Scientist: The starting design is an antibody Fv against a bacterial HicB family protein.

The target sequence is: MKAFKNTLQKGSVRYVVFKEKDTYFGVALEFNVVVEGASQIEAIVLLNEAVQGYLESARKSKLRPQVLNQSIESEYEKMWQVAQGNETKKRTTRLTKSPYVLSSGQFNLAFA

The starting design is: VH: EVTLKESGPALVKPTQTLTLTCTFSGFSLEDISYAVGWIRQPPGKALEWLANIYSNDEKHYNPSLKNRLTISKDTSKNQVVLTMTNMDPVDTATYYCARVGTYRIDVWGQGTMVTVSS VL: DIQMTQSPSSLSASVGDRVTITCLASEDIDIYLAWYQQKPGKAPKLLIYAVELLQSGVPSRFSGSGSGTDYTLTISSLQPEDFATYYCQQLKSYPDTFGGGTKVEIK

A model of the two together, with the target as the first chain:
């Protein structure tokens, strides 16, 4: 059995914030939490609050680490890699353009 | 409704130890979203952060106070206690306890004035 | 440690004026910036957090902006109840630090 990155006691969750049309979205990758905001800053803040609530709920229910280490949707993983500069300077192209990735980072679970 | 209230002595002599208690209601410190913190304000001066304590007992102290501070909690009583050793007249201030989130201090106690004089 | 330099230290203004207060951080604090209002003898009251987000119950004449190291609180039309001292605070890294305050007085 592979050791989990995230436990109820420690870890980090990766996030991306992107814009699609007139809406800002925040995604916490390992938790599959998605929020909407009216601005980039609002999306980041709402996402952090949602992540804390998700972890709190998992801790109260003593859930297994799998809920903190979910399979990541491929689109969100790609956004993360682009934001980290892991993509080549060539753009990743689809028939429609990818949403504009505005920021990325990690939330520490040390408060848990 | 979330409230916090500070209690402790109004007058302390130099070199004595100050002990302040924050009693709060409307939230639990078992909630990982929040810390409880202490902030002080000398008369007519700016705010100065002192310490935070989190649900997992993680603690952070203002390093300028050189190990004079100790913060602890009693979750069952909804209380946080701050101890500050070797009090000096320059420590005269209003002391606030507050609920601290990631981006803000959203609820403050009313504050308690502590005067340090001989 | 991150130092917060707030300016001006005081200002005089009339009801209806647009008031701007600035806060300069000694290093990049990203979105970890909050603004507080304090009236004499009272505890501070949160106005704005995460640079631009308005706390519930705070009038819309208050707004925040900025990025990196430069941050601004704006009162679009000053009201009699807005005469107070205003503080910024960074929450990016410990120790948390506050600006020196800006006292807004009636002209």
């Amino acid at each position: 059995m592979k050791a989990f990155k995230n436990t109820l006691q420690k870890g980090s969750v990766r996030y991306v914030v992107f814009k699609e049309k007139d809406t800002y979205f925040g995604v916490a990758l390992e938790f599959n939490v998605v929020v909407e905001g009216a601005s980039q800053i609002e999306a980041i803040v709402l996402l952090n609050e949602a992540v804390q609530g998700y972890l709190e709920s998992a801790r109260k229910s003593k859930l297994r680490p799998q809920v903190l280490n979910q399979s990541i949707e491929s689109e969100y993983e790609k956004m993360w890699q682009v934001a980290q500069g892991n993509e080549t300077k060539k753009r990743t192209t689809r028939l429609t353009k990818s949403p504009y990735v505005l920021s990325s980072g990690q939330f520490n679970l040390a408060f848990a | 409704e979330v409230t916090l209230k500070e209690s402790g002595p109004a007058l302390v002599k130099p070199t004595q130890t100050l002990t302040l208690t924050c009693t709060f209601s409307g939230f639990s410190l078992e909630d990982i979203s929040y810390a409880v913190g202490w902030i002080r304000q000398p008369p007519g001066k700016a705010l100065e952060w002192l310490a935070n304590i989190y649900s997992n007992d993680e603690k952070h102290y203002n390093p300028s106070l050189k190990n004079r501070l100790t913060i602890s909690k009693d979750t069952s009583k909804n209380q946080v206690v701050l101890t500050m050793t070797n009090m000096d007249p320059v420590d005269t201030a209003t002391y606030y306890c507050a609920r601290v989130g990631t981006y803000r201090i959203d609820v403050w106690g009313q504050g308690t004035m502590v005067t340090v004089s001989s | 440690d991150i130092q917060m330099t707030q300016s001006p230290s005081s200002l005089s203004a009339s009801v209806g004026d647009r008031v701007t207060i600035t806060c300069l951080a000694s290093e990049d604090i990203d979105i970890y910036l909050a603004w507080y209002q304090q009236k004499p003898g009272k505890a501070p009251k949160l106005l704005i957090y995460a640079v631009e987000l308005l706390q519930s119950g705070v009038p819309s004449r208050f707004s925040g902006s900025g990025s990196g190291t430069d941050y601004t609180l704006t009162i679009s039309s000053l009201q009699p109840e807005d005469f107070a001292t205003y503080y910024c605070q960074q929450l990016k890294s410990y120790p948390d630090t506050f600006g020196g305050g800006t006292k807004v007085e009636i002209k």

How does it sit?

Colleague: The structures and binding effects here are all computed predictions, not laboratory measurements. Numbering runs sequentially along each chain, without an antibody scheme.

The light chain covers a largely hydrophobic helical patch: target Ile41, Glu42, Ile44 and Val45. CDR-H3 continues along the helix, meeting target Val45, Asn48, Glu49 and Gln52. CDR-H1 reaches target Leu55 and Arg59, while CDR-H2 meets the target's tail at Ala110 and Phe111.

Scientist: The first round pairs heavy-chain Thr102 to Tyr in CDR-H3 with light-chain Ile31 to Lys in CDR-L1. The threonine hydrogen-bonds to target Gln52, and the isoleucine rests against target Ile41 and Ile44. Is this a worse binder than the start?

Colleague: Yes, it is predicted to bind far worse, with no reliable pose. Charged lysine probably suits that hydrophobic patch poorly, though neither replacement is isolated. The start remains the running best.

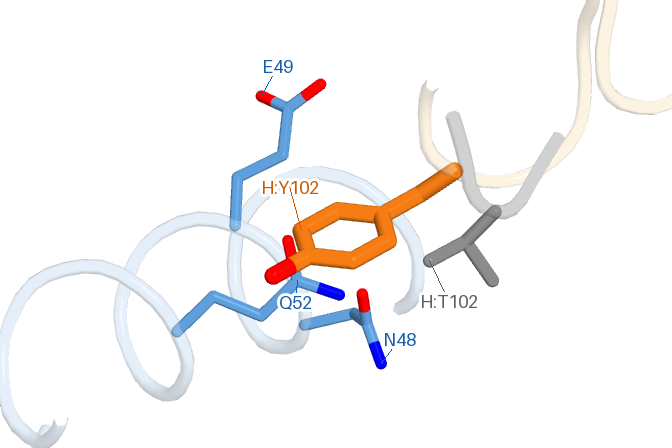
Heavy-chain Thr102 to Tyr is overlaid on the earlier pose near target Asn48, Glu49 and Gln52, with the old side chain gray, the new orange and the target blue. Only one of the repeated predictions is pictured each time, with dashes for its possible hydrogen bonds; the text goes by what most predictions agree on, which may be fewer bonds.

Scientist: Next come heavy-chain Ser33 to Arg in CDR-H1 and heavy-chain Arg104 to Gly in CDR-H3. The serine grazes target Gln52, and the old arginine forms a salt bridge with target Glu49. Which direction does affinity move?

Colleague: Nowhere much; predicted affinity stays put, and neither is kept. The new arginine lies against target Gln52, while glycine gives up the salt bridge. The effects may cancel, or both may be small.

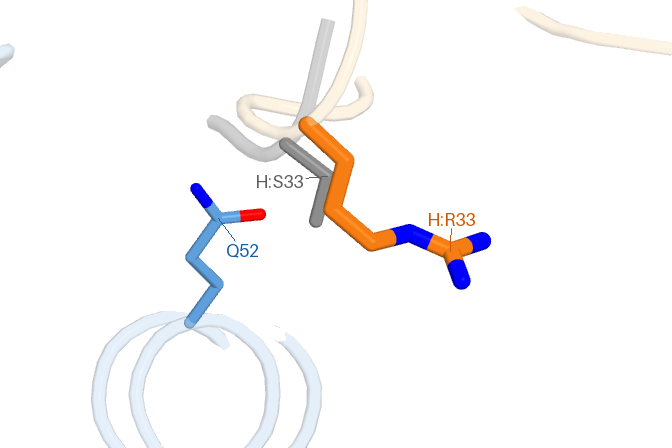
Heavy-chain Ser33 to Arg appears beside target Gln52.

Scientist: In CDR-L2, light-chain Ala50 brushes target Ile41 and Val45, and light-chain Leu53 covers both plus target Glu42. Is binding lost with Ala50 to Val and Leu53 to Ile?

Colleague: Yes, predicted binding declines steeply, with no convincing placement. Both new side chains branch next to the backbone, which may crowd a snug fit.

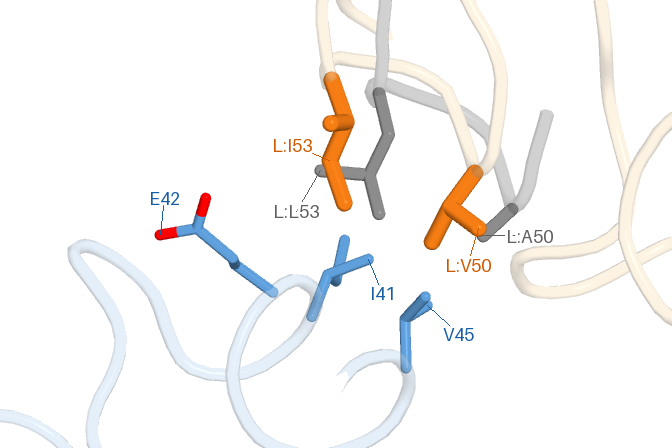
Light-chain Leu53 to Ile and Ala50 to Val appear with target Ile41, Glu42 and Val45.

Scientist: Now take heavy-chain Asp31 to Met in CDR-H1, removing a negative charge near target Glu56, and heavy-chain Arg104 to Ile, removing the bridge to target Glu49. True or false: this variant binds less tightly than the running best.

Colleague: True, it is modelled as binding far less tightly, with no dependable pose. The lost bridge alone seems insufficient, since the glycine variant holds up without it. Either new hydrophobic residue may suit these charged surroundings poorly.

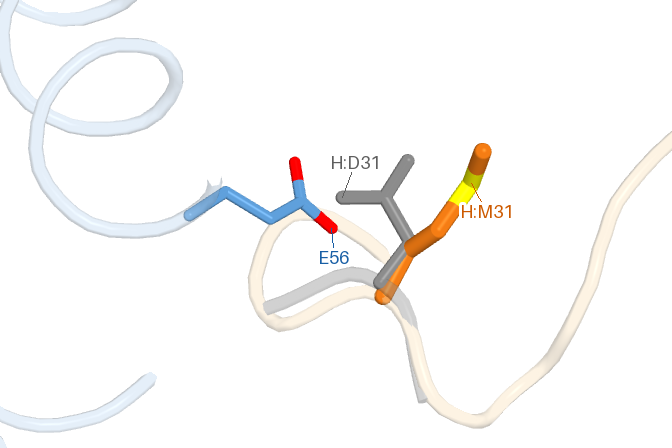
Heavy-chain Asp31 to Met is shown near target Glu56.

Scientist: In what direction, if any, would heavy-chain Asp31 to Thr and Tyr103 to Phe move binding? The aspartate neighbors target Glu56, and the CDR-H3 tyrosine leans on target Val45 and Asn48.

Colleague: Upward, by prediction, making this the running best. Phenylalanine keeps the ring's contacts, threonine just reaches target Glu56, and heavy-chain Thr102 gains packing against target Asn48. Relieving charge repulsion could help, as could shedding a hydroxyl beside a nonpolar surface.

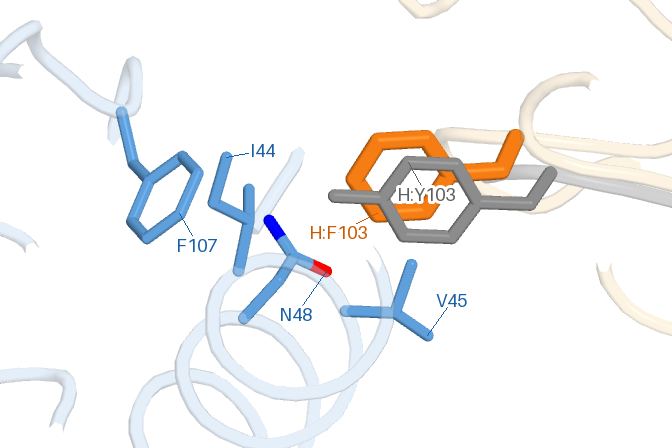
Heavy-chain Tyr103 to Phe sits among target Ile44, Val45, Asn48 and Phe107.

Scientist: That phenylalanine meets target Val45 and Asn48, while heavy-chain Tyr54 in CDR-H2 now only skims target Phe111. With heavy-chain Tyr54 to Met and Phe103 to Gln, is binding tightened or loosened?

Colleague: Greatly loosened, by the look of the prediction, which settles on no pose. Two rings become flexible chains, and polar glutamine is probably a poor partner for target Val45.

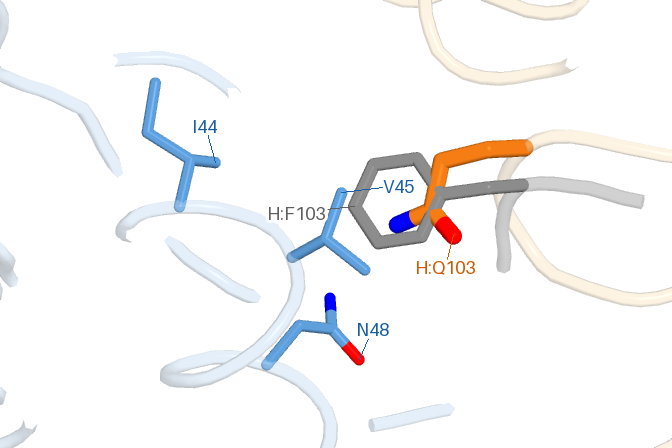
Heavy-chain Phe103 to Gln is drawn with target Ile44, Val45 and Asn48.

Scientist: Is the binder worse than the running best after heavy-chain Tyr54 to Trp and light-chain Ile31 to Val? The tyrosine skims target Phe111, and the isoleucine contacts target Ile41 and Ile44.

Colleague: No, it is expected to bind about the same, so neither carries forward. Valine keeps both hydrophobic contacts, apparently sufficing there, and tryptophan grazes target Ala110. Heavy-chain Ile32 loses a backbone hydrogen bond to target Glu56, and light-chain Leu53 loses its packing with target Glu42, without evident net cost.

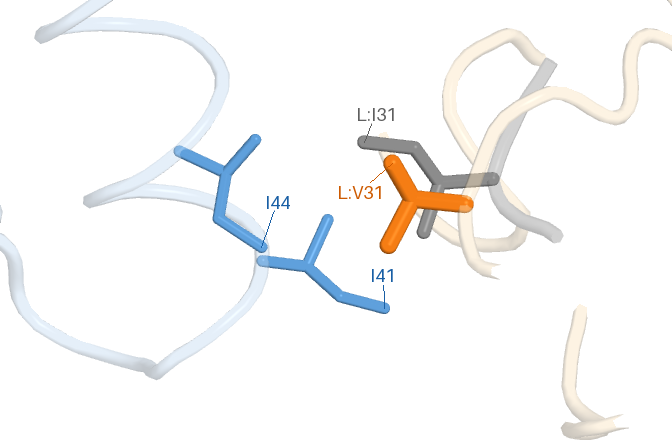
Light-chain Ile31 to Val appears beside target Ile41 and Ile44.

Scientist: In CDR-H3, heavy-chain Gly101 has no lasting contact, while heavy-chain Thr102 hydrogen-bonds to target Asn48 and Gln52. Which direction does affinity move with Gly101 to Ser and Thr102 to Tyr?

Colleague: Upward in the prediction, and both join the running best. Serine merely brushes target Phe111. Tyrosine nestles against target Asn48, Phe107, Phe111 and Ala112 and hydrogen-bonds to the backbone of target Asn108. Bridging helix and tail plausibly explains the gain, though serine may contribute. This also points to lysine as the first round's likelier problem.

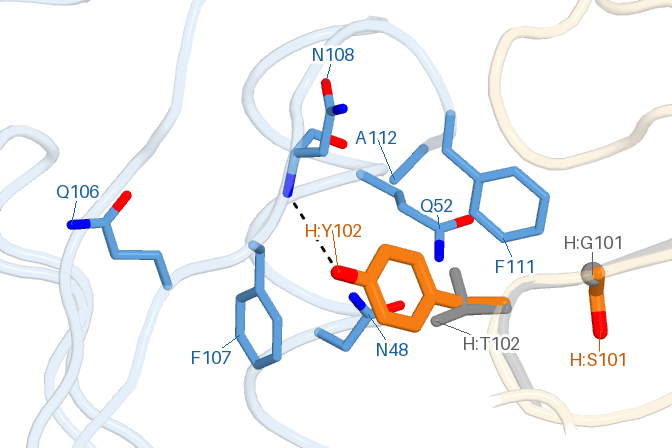
Heavy-chain Thr102 to Tyr and Gly101 to Ser appear with target Asn48, Phe107, Asn108, Phe111 and Ala112.

Scientist: Is binding lost with light-chain Ala50 to Tyr and Leu53 to Ile? Both old residues face target Ile41 and Val45, the alanine touching only lightly.

Colleague: Yes, computed binding declines sharply, leaving the pose uncertain. Tyrosine may not fit in alanine's space, but isoleucine is common to both rounds at these positions and could also be responsible.

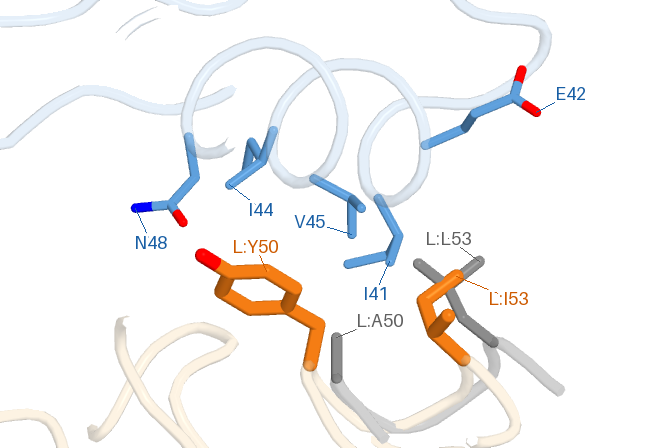
Light-chain Ala50 to Tyr and Leu53 to Ile are shown with target Ile41, Glu42, Ile44, Val45 and Asn48.

Scientist: Consider heavy-chain Tyr54 to Trp with light-chain Ile31 to Leu. The tyrosine now rests on target Phe111, and the isoleucine on target Ile41 and Ile44. True or false: this binds less tightly than the running best.

Colleague: True, predicted binding is weaker. Leucine keeps both contacts, but tryptophan finds no steady partner. Heavy-chain Tyr102 loses its hold on target Asn48, Phe107 and Asn108. It and heavy-chain Ser33 now press against target Gln52, and heavy-chain Asn56 meets target Phe111. Tryptophan, tolerated earlier, may disturb the arrangement around the newer tyrosine, though leucine is not cleared.

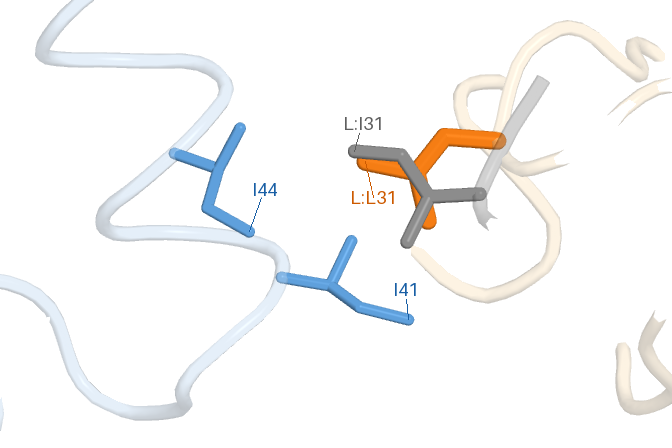
Light-chain Ile31 to Leu is drawn beside target Ile41 and Ile44.

Scientist: Heavy-chain Thr31 lightly touches target Glu56, as heavy-chain Ser101 does target Phe111. In what direction, if any, would Thr31 to Asp and Ser101 to Arg move binding?

Colleague: No direction; modelled binding stays about level, and the running best stands. Aspartate restores the like charge near target Glu56, and arginine just reaches target Glu49. Weak attraction might offset repulsion, or that repulsion may matter little.

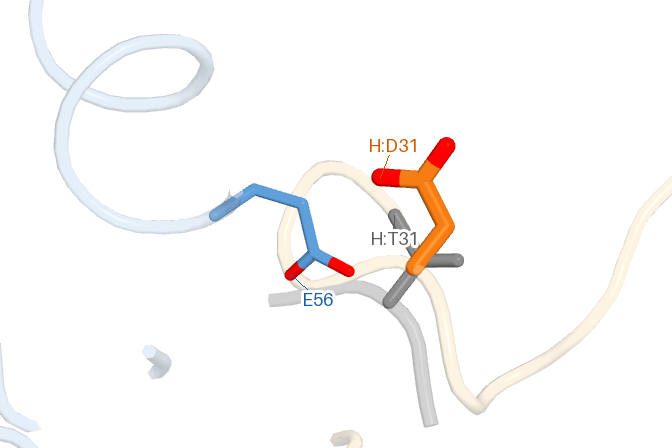
Heavy-chain Thr31 to Asp appears near target Glu56.

Scientist: Heavy-chain Tyr102 spans target Asn48 and the tail, and light-chain Leu53 covers target Ile41 and Val45. With Tyr102 to Gln and Leu53 to Gly, is binding tightened or loosened?

Colleague: Loosened drastically, the prediction suggests, with no trustworthy pose. Glutamine lacks the ring and glycine has no side chain, so packing probably suffers at both sites.

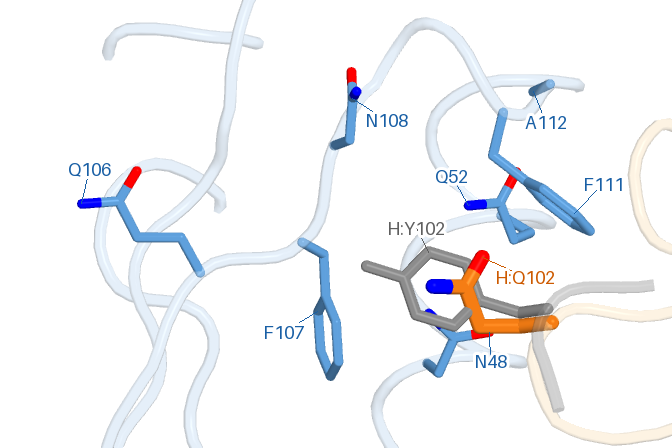
Heavy-chain Tyr102 to Gln is shown among target Asn48, Phe107, Asn108, Phe111 and Ala112.

Scientist: Is the binder worse after heavy-chain Ser33 to Gln and light-chain Ala50 to Leu? The serine grazes target Gln52, and the alanine grazes target Ile41 and Val45.

Colleague: Yes, it is predicted to bind far worse than the running best and cannot be placed reliably. Every enlargement of light-chain Ala50 so far accompanies a collapse, here with light-chain Leu53 intact. That suggests limited room, although glutamine could share the blame.

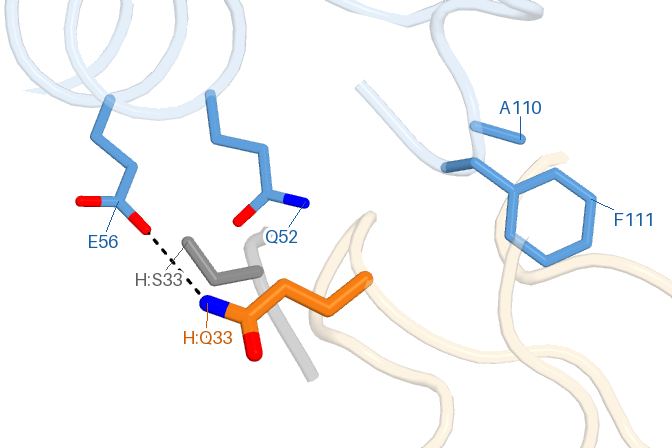
Heavy-chain Ser33 to Gln appears with target Gln52, Glu56, Ala110 and Phe111.

Scientist: Which direction does affinity move with heavy-chain Phe103 to Met and light-chain Glu52 to Met? The ring contacts target Val45 and Asn48, and the CDR-L2 glutamate lies against target Ile41.

Colleague: Far downward, as computed, without a credible pose. Methionine is hydrophobic, so the ring's flat shape may matter beyond its greasiness. Losing the glutamate is another possible cause.

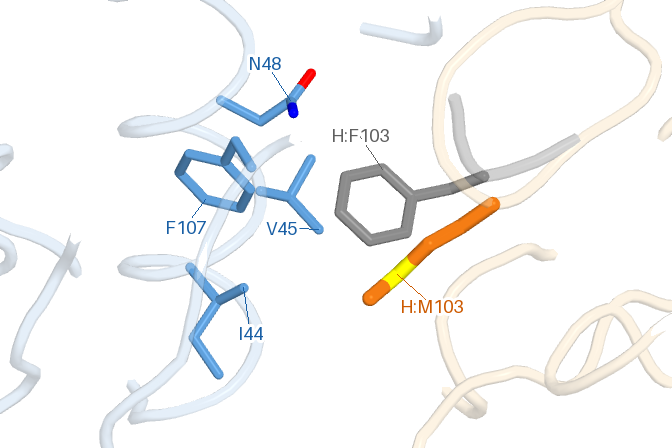
Heavy-chain Phe103 to Met sits among target Ile44, Val45, Asn48 and Phe107.

Scientist: Is binding lost with heavy-chain Ser33 to Tyr and light-chain Tyr94 to Lys? The serine skims target Gln52, and the old CDR-L3 tyrosine makes no persistent contact.

Colleague: No, predicted binding is gained, and both enter the running best. The new tyrosine lies across target Gln52, Gly53 and Glu56, and heavy-chain Thr31 settles against that glutamate. Lysine has no steady contact, making tyrosine the likelier contributor. Its flat ring may cover the helix at the target's glycine better than arginine or glutamine can.

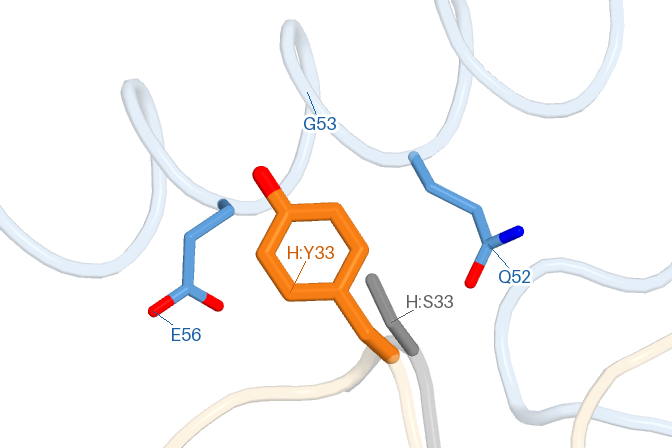
Heavy-chain Ser33 to Tyr is drawn with target Gln52, Gly53 and Glu56.

Scientist: Heavy-chain Glu30 in CDR-H1 brushes target Glu56, and heavy-chain Ser101 now lacks a stable contact. True or false: the variant with Glu30 to Asp and Ser101 to Thr binds less tightly than the running best.

Colleague: True, it is predicted to bind less tightly, so both are dropped. The new residues' contacts are unchanged and do not explain the decline.

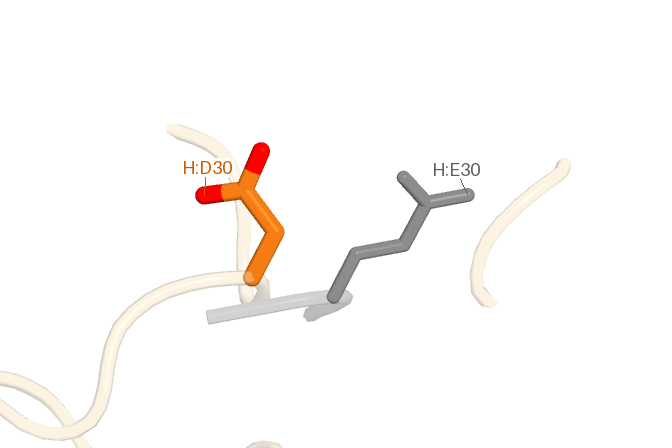
Heavy-chain Glu30 to Asp is shown with no target residue close enough to draw.

Scientist: Which design is best overall?

Colleague: It carries heavy-chain Asp31 to Thr, Ser33 to Tyr, Gly101 to Ser, Thr102 to Tyr and Tyr103 to Phe, plus light-chain Tyr94 to Lys. It is predicted to bind far better than the start, with a confidently modelled interface.

Its sequence is: VH: EVTLKESGPALVKPTQTLTLTCTFSGFSLETIYYAVGWIRQPPGKALEWLANIYSNDEKHYNPSLKNRLTISKDTSKNQVVLTMTNMDPVDTATYYCARVSYFRIDVWGQGTMVTVSS VL: DIQMTQSPSSLSASVGDRVTITCLASEDIDIYLAWYQQKPGKAPKLLIYAVELLQSGVPSRFSGSGSGTDYTLTISSLQPEDFATYYCQQLKSKPDTFGGGTKVEIK

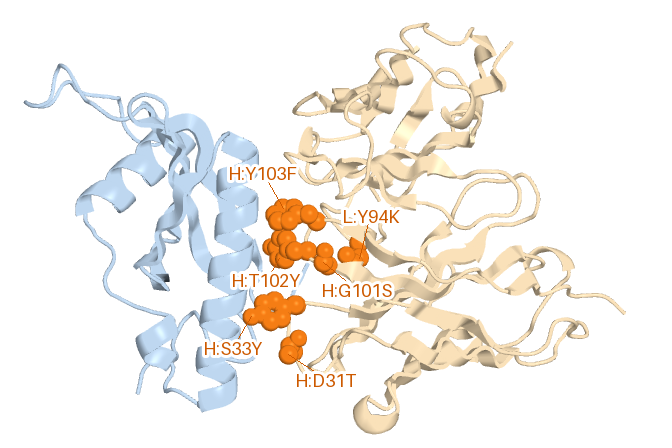
The whole final complex shows the target pale blue, the binder pale orange and side chains differing from the start as orange spheres.

Scientist: What does this target want from a binder?

Colleague: The predictions favor aromatic rings along its helix: heavy-chain Phe103 on target Val45 and Asn48, heavy-chain Tyr102 linking target Asn48 to Phe107 and the Asn108 backbone, and heavy-chain Tyr33 over target Gln52, Gly53 and Glu56. Heavy-chain Ile32 extends the packing to target Leu55 and Arg59, and heavy-chain Tyr54 holds target Phe111. Neutral heavy-chain Thr31 suits target Glu56, though its own benefit is uncertain.

Around target Ile41, they favor aliphatic side chains: isoleucine or valine at light-chain 31, with light-chain Val51 and Leu53 flanking the retained Glu52. They argue against enlarging light-chain Ala50, putting charge at light-chain 31, or removing the rings at heavy-chain 102 and 103. Because the replacements come in pairs, each of these preferences remains an inference.